The target was a four-helix bundle protein from Planctomycetota.

Target sequence: MVASAKPNIQVRTFAFAARILKLVRALPTDAAGKAAAYQLARAGTSVGANVEEAQGSHSKAEFVRRMNIARSEAREALYWLRLVAEIDLLPKGRLSVITDEAEQIVRILVSIVKTARSRPA

Starting nanobody, numbered sequentially like the target: QVQLQESGGGLVQPGGSLRLSCAASGSILSKSDVGWYRQDPGKGRELVALILSGGSTFYAGSVKGRFTISRDNAKNTVYLEMSSLKPEDTAVYYCNALYFDKRRGFENFWGQGTQVTVSS

All structures and outcomes below were predicted by computation, and none was measured experimentally.

## Variant 1

Changing binder leucine 98 to glycine and phenylalanine 100 to histidine was predicted to destabilize the complex greatly, so the starting design remained the incumbent. The original CDR3 residues lay against target Arg19 and Val97, and Lys22 and Leu23, respectively. No reliable binding mode emerged, plausibly because hydrophobic surface was lost.

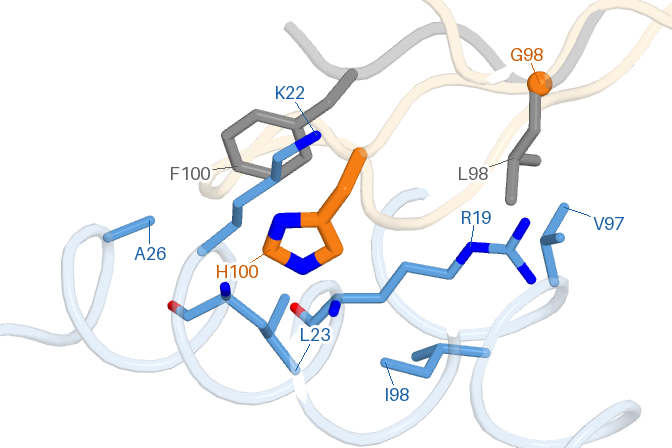
Gly98 and His100 overlaid on the earlier pose near target Arg19, Lys22, Leu23 and Val97, with old side chains gray, new ones orange and target residues blue. Dashes in these pictures mark polar contacts in a single prediction; only those that persist from model to model count as bonds in the text.

## Variant 2

Aspartate 33 to proline, serine 53 to glycine and phenylalanine 100 to serine gave a much poorer predicted binder, which was discarded. The replacements removed Asp33's salt bridges to target Arg19 and Lys22, Ser53's hydrogen bond to Lys22, and the ring at 100. The model could not place this variant dependably.

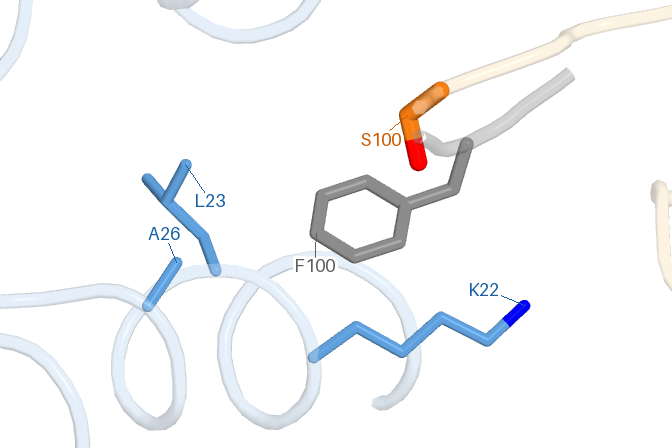
Ser100 overlaid on the earlier pose near target Lys22 and Leu23.

## Variant 3

With lysine 31 to isoleucine and phenylalanine 58 to tyrosine, the nanobody underperformed badly in silico and was dropped. Lys31 had made no persistent contact, while Phe58 in CDR2 rested on target Val11 and Phe14. An added hydroxyl might suit that nonpolar patch poorly, but the uncertain pose left the cause unresolved.

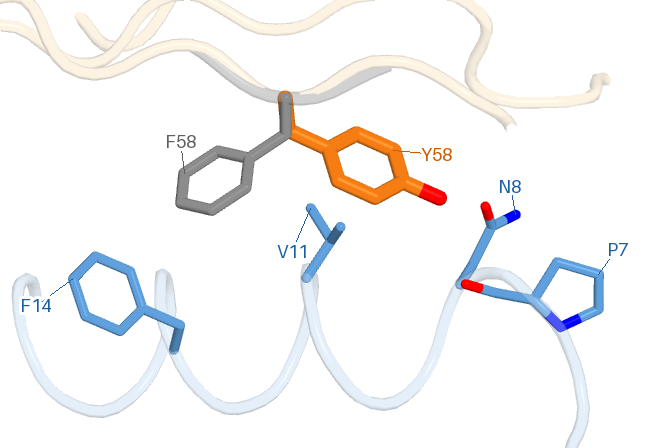
Tyr58 overlaid on the earlier pose near target Val11 and Phe14.

## Variant 4

Aspartate 33 to asparagine, serine 56 to glycine and lysine 102 to threonine were expected to reduce affinity sharply and were not kept. Ser56 had lacked stable contacts, and Lys102 had touched target Ala26. No credible pose resulted, with neutralization of Asp33 beside two basic target residues one possible cause.

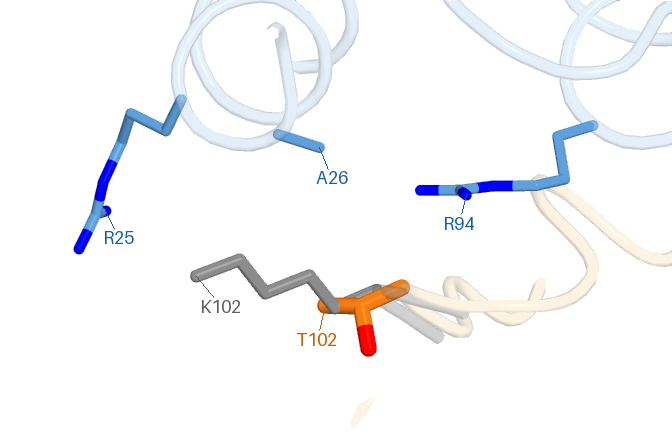
Thr102 overlaid on the earlier pose near target Ala26.

## Variant 5

Tyrosine 59 to arginine with phenylalanine 100 to leucine yielded a far better predicted binder, which became the incumbent. Position 59, previously unengaged, hydrogen-bonded through its backbone to target Asn8, while position 100 kept Lys22 and exchanged Leu23 for Arg25. The nanobody shifted, bringing its Leu50 and Leu52 onto target Arg19 and its Phe58 onto Asn8, while losing packing on Phe14 and Ala26. The gain may have reflected this overall reseating.

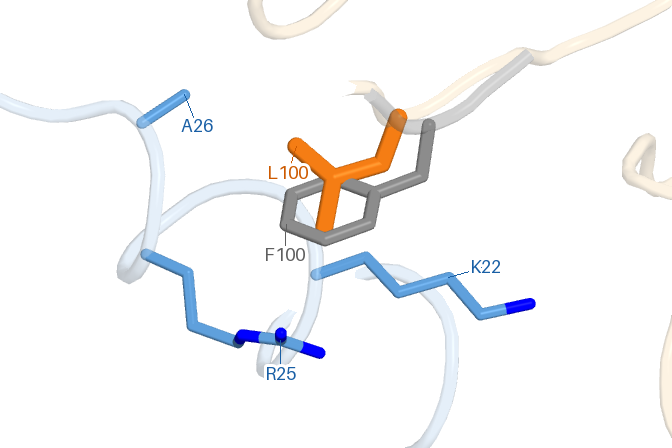
Leu100 near target Lys22 and Arg25, with the old binder overlaid on the new pose.

## Variant 6

Leucine 100 to isoleucine was expected to enhance affinity and was carried forward. The side chain retained target Lys22 but left Arg25, and binder Asn108 traded a hydrogen bond to Gly93 for packing on Val97. These contacts did not clearly explain the gain, although β-branching may have fitted the site better.

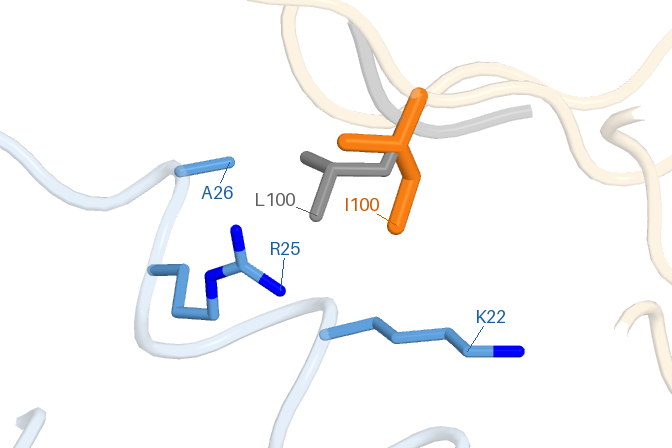
Leucine 100 to isoleucine beside target Lys22 and Arg25.

## Variant 7

Phenylalanine 58 to tyrosine, isoleucine 100 to phenylalanine and asparagine 108 to aspartate were predicted to destabilize the complex severely, and the incumbent stood. The nanobody moved: position 58 left target Asn8, Val11 and Arg12 for Ile9, Ile108 and Ile112, while position 100 lost Lys22. Binder Asp108 paired with target Lys114 instead of contacting Arg94 and Val97. The new contacts apparently could not compensate for the old.

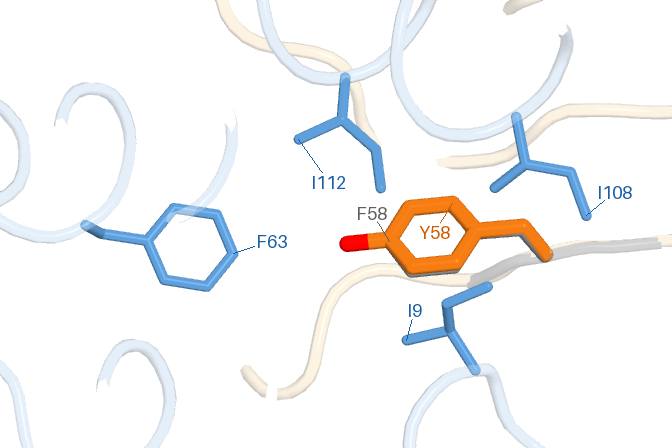
Tyr58 near target Ile9, Ile108 and Ile112, with the old binder overlaid on the new pose.

## Variant 8

Combining serine 56 to tyrosine, leucine 98 to methionine and phenylalanine 106 to proline outperformed the incumbent in silico and replaced it. Where serine had grazed target Phe14, Tyr56 covered Val11, Phe14 and Ala15. Flexible Met98 extended that position's contacts from target Arg19 to Val97 and Ile98. Pro106 kept target Leu23 and gained a backbone hydrogen bond to Arg94, surrendering packing on Lys22, Arg94 and Ile98. Broader hydrophobic coverage at 56 and 98 may have helped, but no replacement was isolated.

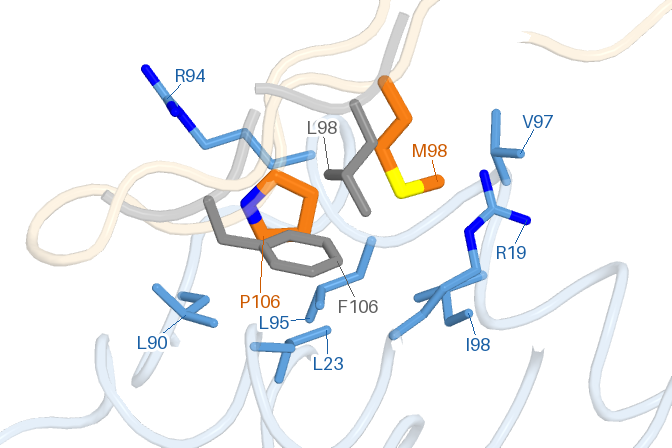
Met98 and Pro106 among target Arg19, Leu23, Arg94, Val97 and Ile98.

## Variant 9

Glycine 105 to threonine plus proline 106 to valine made a poorer predicted binder and was rejected. Thr105 lost glycine's marginal contacts, and Val106 packed against target Leu90 and Arg94 instead of Leu23. Binder Met98 and Ile100 both left target Arg19, suggesting that the glycine–proline pair had helped shape CDR3.

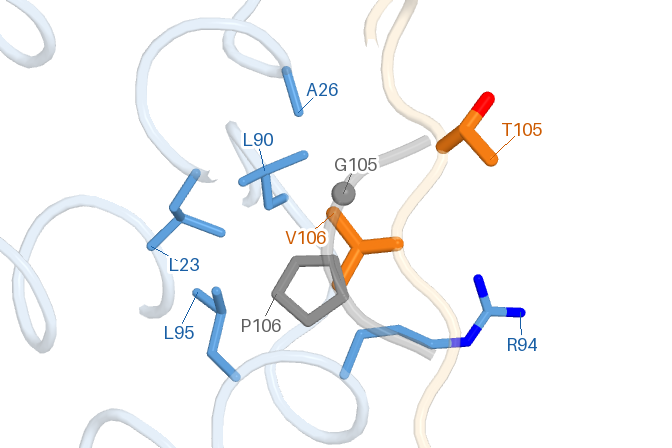
Thr105 and Val106 near target Leu23, Leu90 and Arg94.

## Variant 10

Proline 106 to aspartate alone was expected to reduce affinity greatly and was not retained. No trustworthy pose was found. Placing a carboxylate where proline had met target Leu23 was probably costly, despite nearby Arg94.

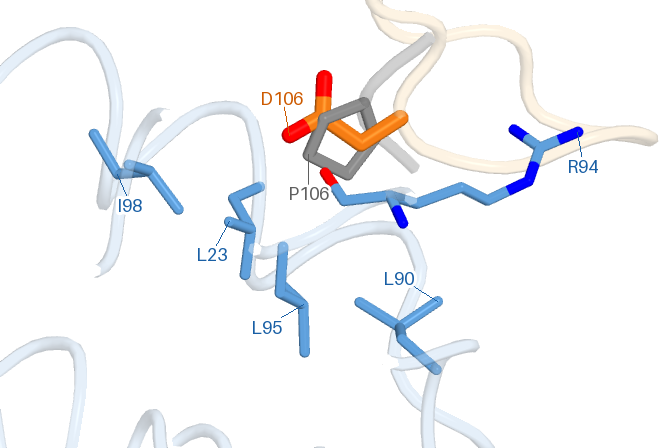
Asp106 overlaid on the earlier pose near target Leu23 and Arg94.

## Variant 11

Tyrosine 56 to proline and isoleucine 100 to glutamine fell far behind the incumbent in silico. The binding mode became indeterminate, perhaps because the replacements removed both the ring over target Val11, Phe14 and Ala15 and the nonpolar contact with Arg19, Lys22 and Leu23.

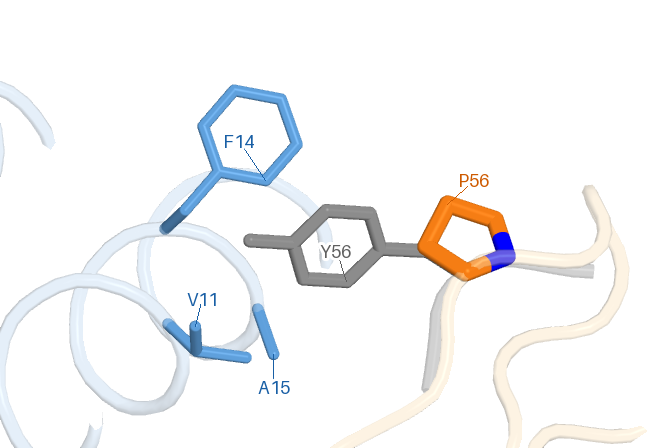
Pro56 overlaid on the earlier pose near target Val11, Phe14 and Ala15.

## Variant 12

Leucine 50 to lysine, tyrosine 56 to leucine and arginine 103 to threonine were predicted to destabilize the complex markedly and were set aside. Position 50 exchanged packing on target Arg19 for a salt bridge with Glu101, and Leu56 touched Val11 and Arg12 but missed Phe14 and Ala15. Position 103 stayed peripheral. Binder Asp33 lost its bridge to target Lys22, so the new ion pair seemingly came at too high a price.

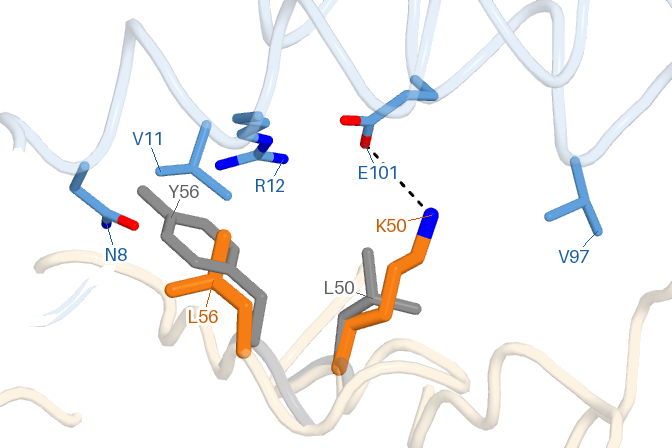
Lys50 and Leu56 near target Glu101, Val11 and Arg12, with the old binder overlaid on the new pose.

## Variant 13

A much poorer predicted binder resulted from leucine 52 to phenylalanine and tyrosine 56 to arginine, leaving the incumbent unchanged. Its pose was unreliable. Phenylalanine may have crowded leucine's site at target Ala15 and Arg19, or arginine may have mismatched the nonpolar patch around Phe14.

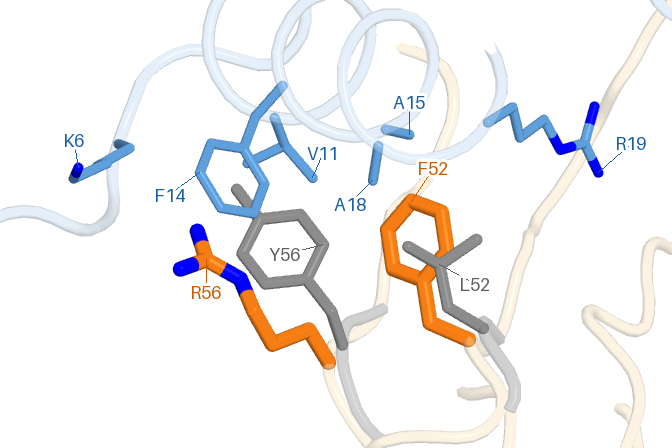
Phe52 and Arg56 near target Phe14, Ala15 and Arg19.

## Variant 14

Leucine 52 to methionine, phenylalanine 58 to tryptophan and asparagine 108 to tryptophan underperformed heavily in silico and were abandoned. Trp58 added hydrogen bonds to target Asn8, and Trp108 packed on Arg94 and Val97. However, positions 50 and 52 lost target Arg19, and Asp33 lost its bridge to Lys22. Bulk at the edges may have disturbed the center.

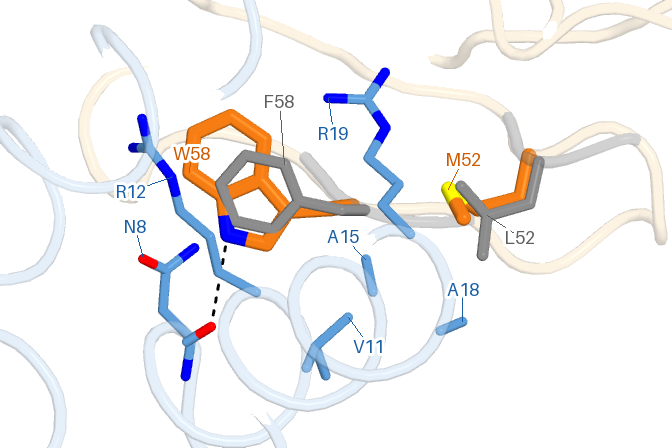
Met52 and Trp58 near target Asn8, Ala15 and Arg19.

## Variant 15

Aspartate 33 to serine, phenylalanine 58 to leucine and arginine 59 to histidine were expected to reduce affinity substantially and were not adopted. No convincing pose remained. The charge facing target Arg19 and Lys22 was removed while both residues beside Asn8 changed, so their effects could not be separated.

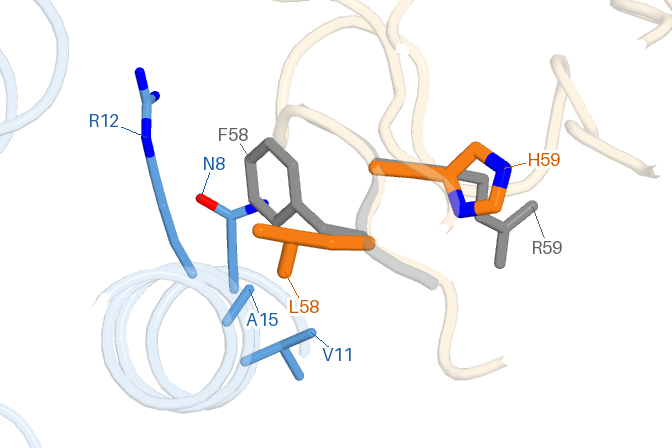
Leu58 and His59 overlaid on the earlier pose near target Asn8, Val11 and Arg12.

## Variant 16

Isoleucine 100 to glutamate was predicted to destabilize the complex, so isoleucine stayed. Glutamate kept target Lys22 and formed a salt bridge with Arg25 but lost Arg19 and Leu23, while binder Met98 left Val97 and Ile98. Nonpolar packing here appeared more valuable than an extra ion pair.

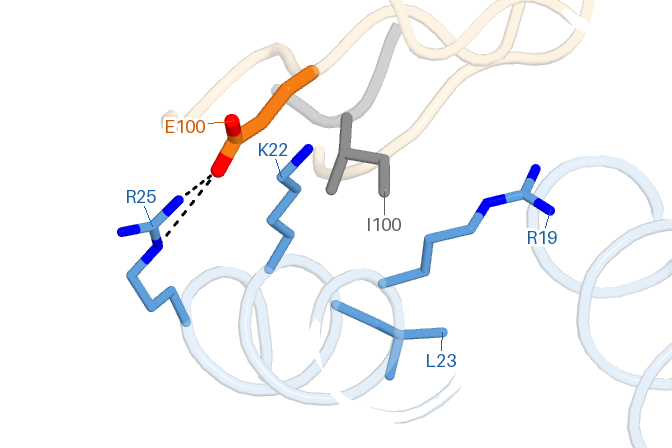
Glu100 near target Arg19, Lys22, Leu23 and Arg25.

## Variant 17

Glutamate 107 to leucine performed about equally in silico, and the incumbent was retained. Leucine still packed against target Arg94 but lost the salt bridge, and binder Pro106 lost its hydrogen bond to that residue. Binder Arg104 no longer lay close to Arg94, and relief of this repulsion may have offset the losses.

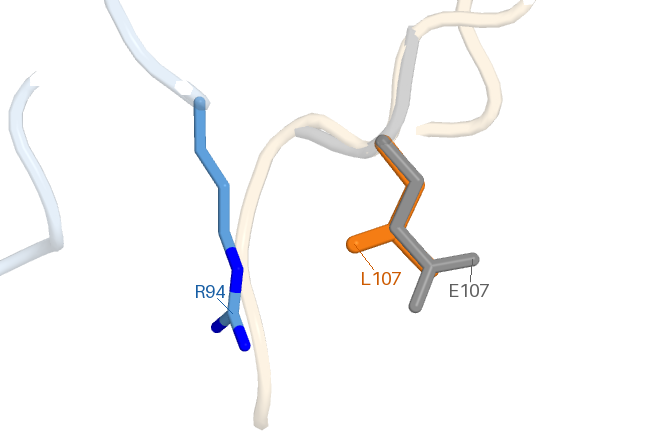
Leu107 beside target Arg94.

## Resulting design and target preferences

Variant 8 was best overall, a far better predicted binder than the start, carrying Tyr56, Arg59, Met98, Ile100 and Pro106.

Final sequence: QVQLQESGGGLVQPGGSLRLSCAASGSILSKSDVGWYRQDPGKGRELVALILSGGYTFRAGSVKGRFTISRDNAKNTVYLEMSSLKPEDTAVYYCNAMYIDKRRGPENFWGQGTQVTVSS

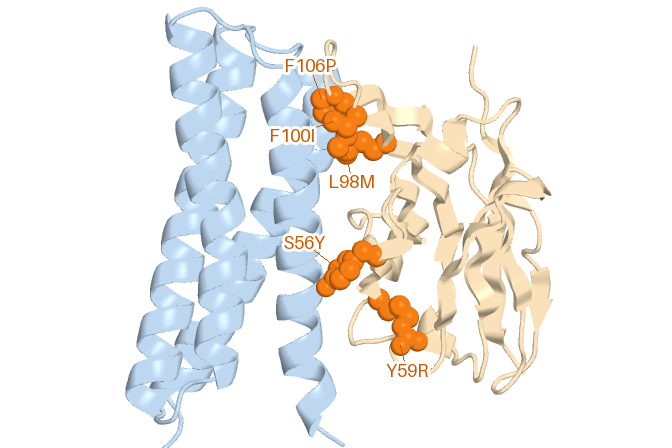
The final complex, with the target pale blue, the binder pale orange and side chains differing from the start as orange spheres.

The predictions favored an acidic binder residue at 33 facing target Arg19 and Lys22, surrounded by aliphatic side chains at 50, 52, 98 and 100 that packed along Arg19. Met98 also reached target Val97 and Ile98. In CDR2, they favored Tyr56 and Phe58 over the target helix from Asn8 to Ala15, with the backbone of 59 bonded to Asn8. In CDR3, they favored Pro106 against target Leu23 and backbone hydrogen bonds to Arg94, while 107 tolerated glutamate or leucine.

Single replacements supported isoleucine over leucine at 100 and argued against acidic residues at 100 or 106. The other preferences rested on contacts and combined replacements. These suggested avoiding loss of the charge at 33, extra bulk at 52 or 58, and new polar contacts gained at the expense of packing around target Arg19.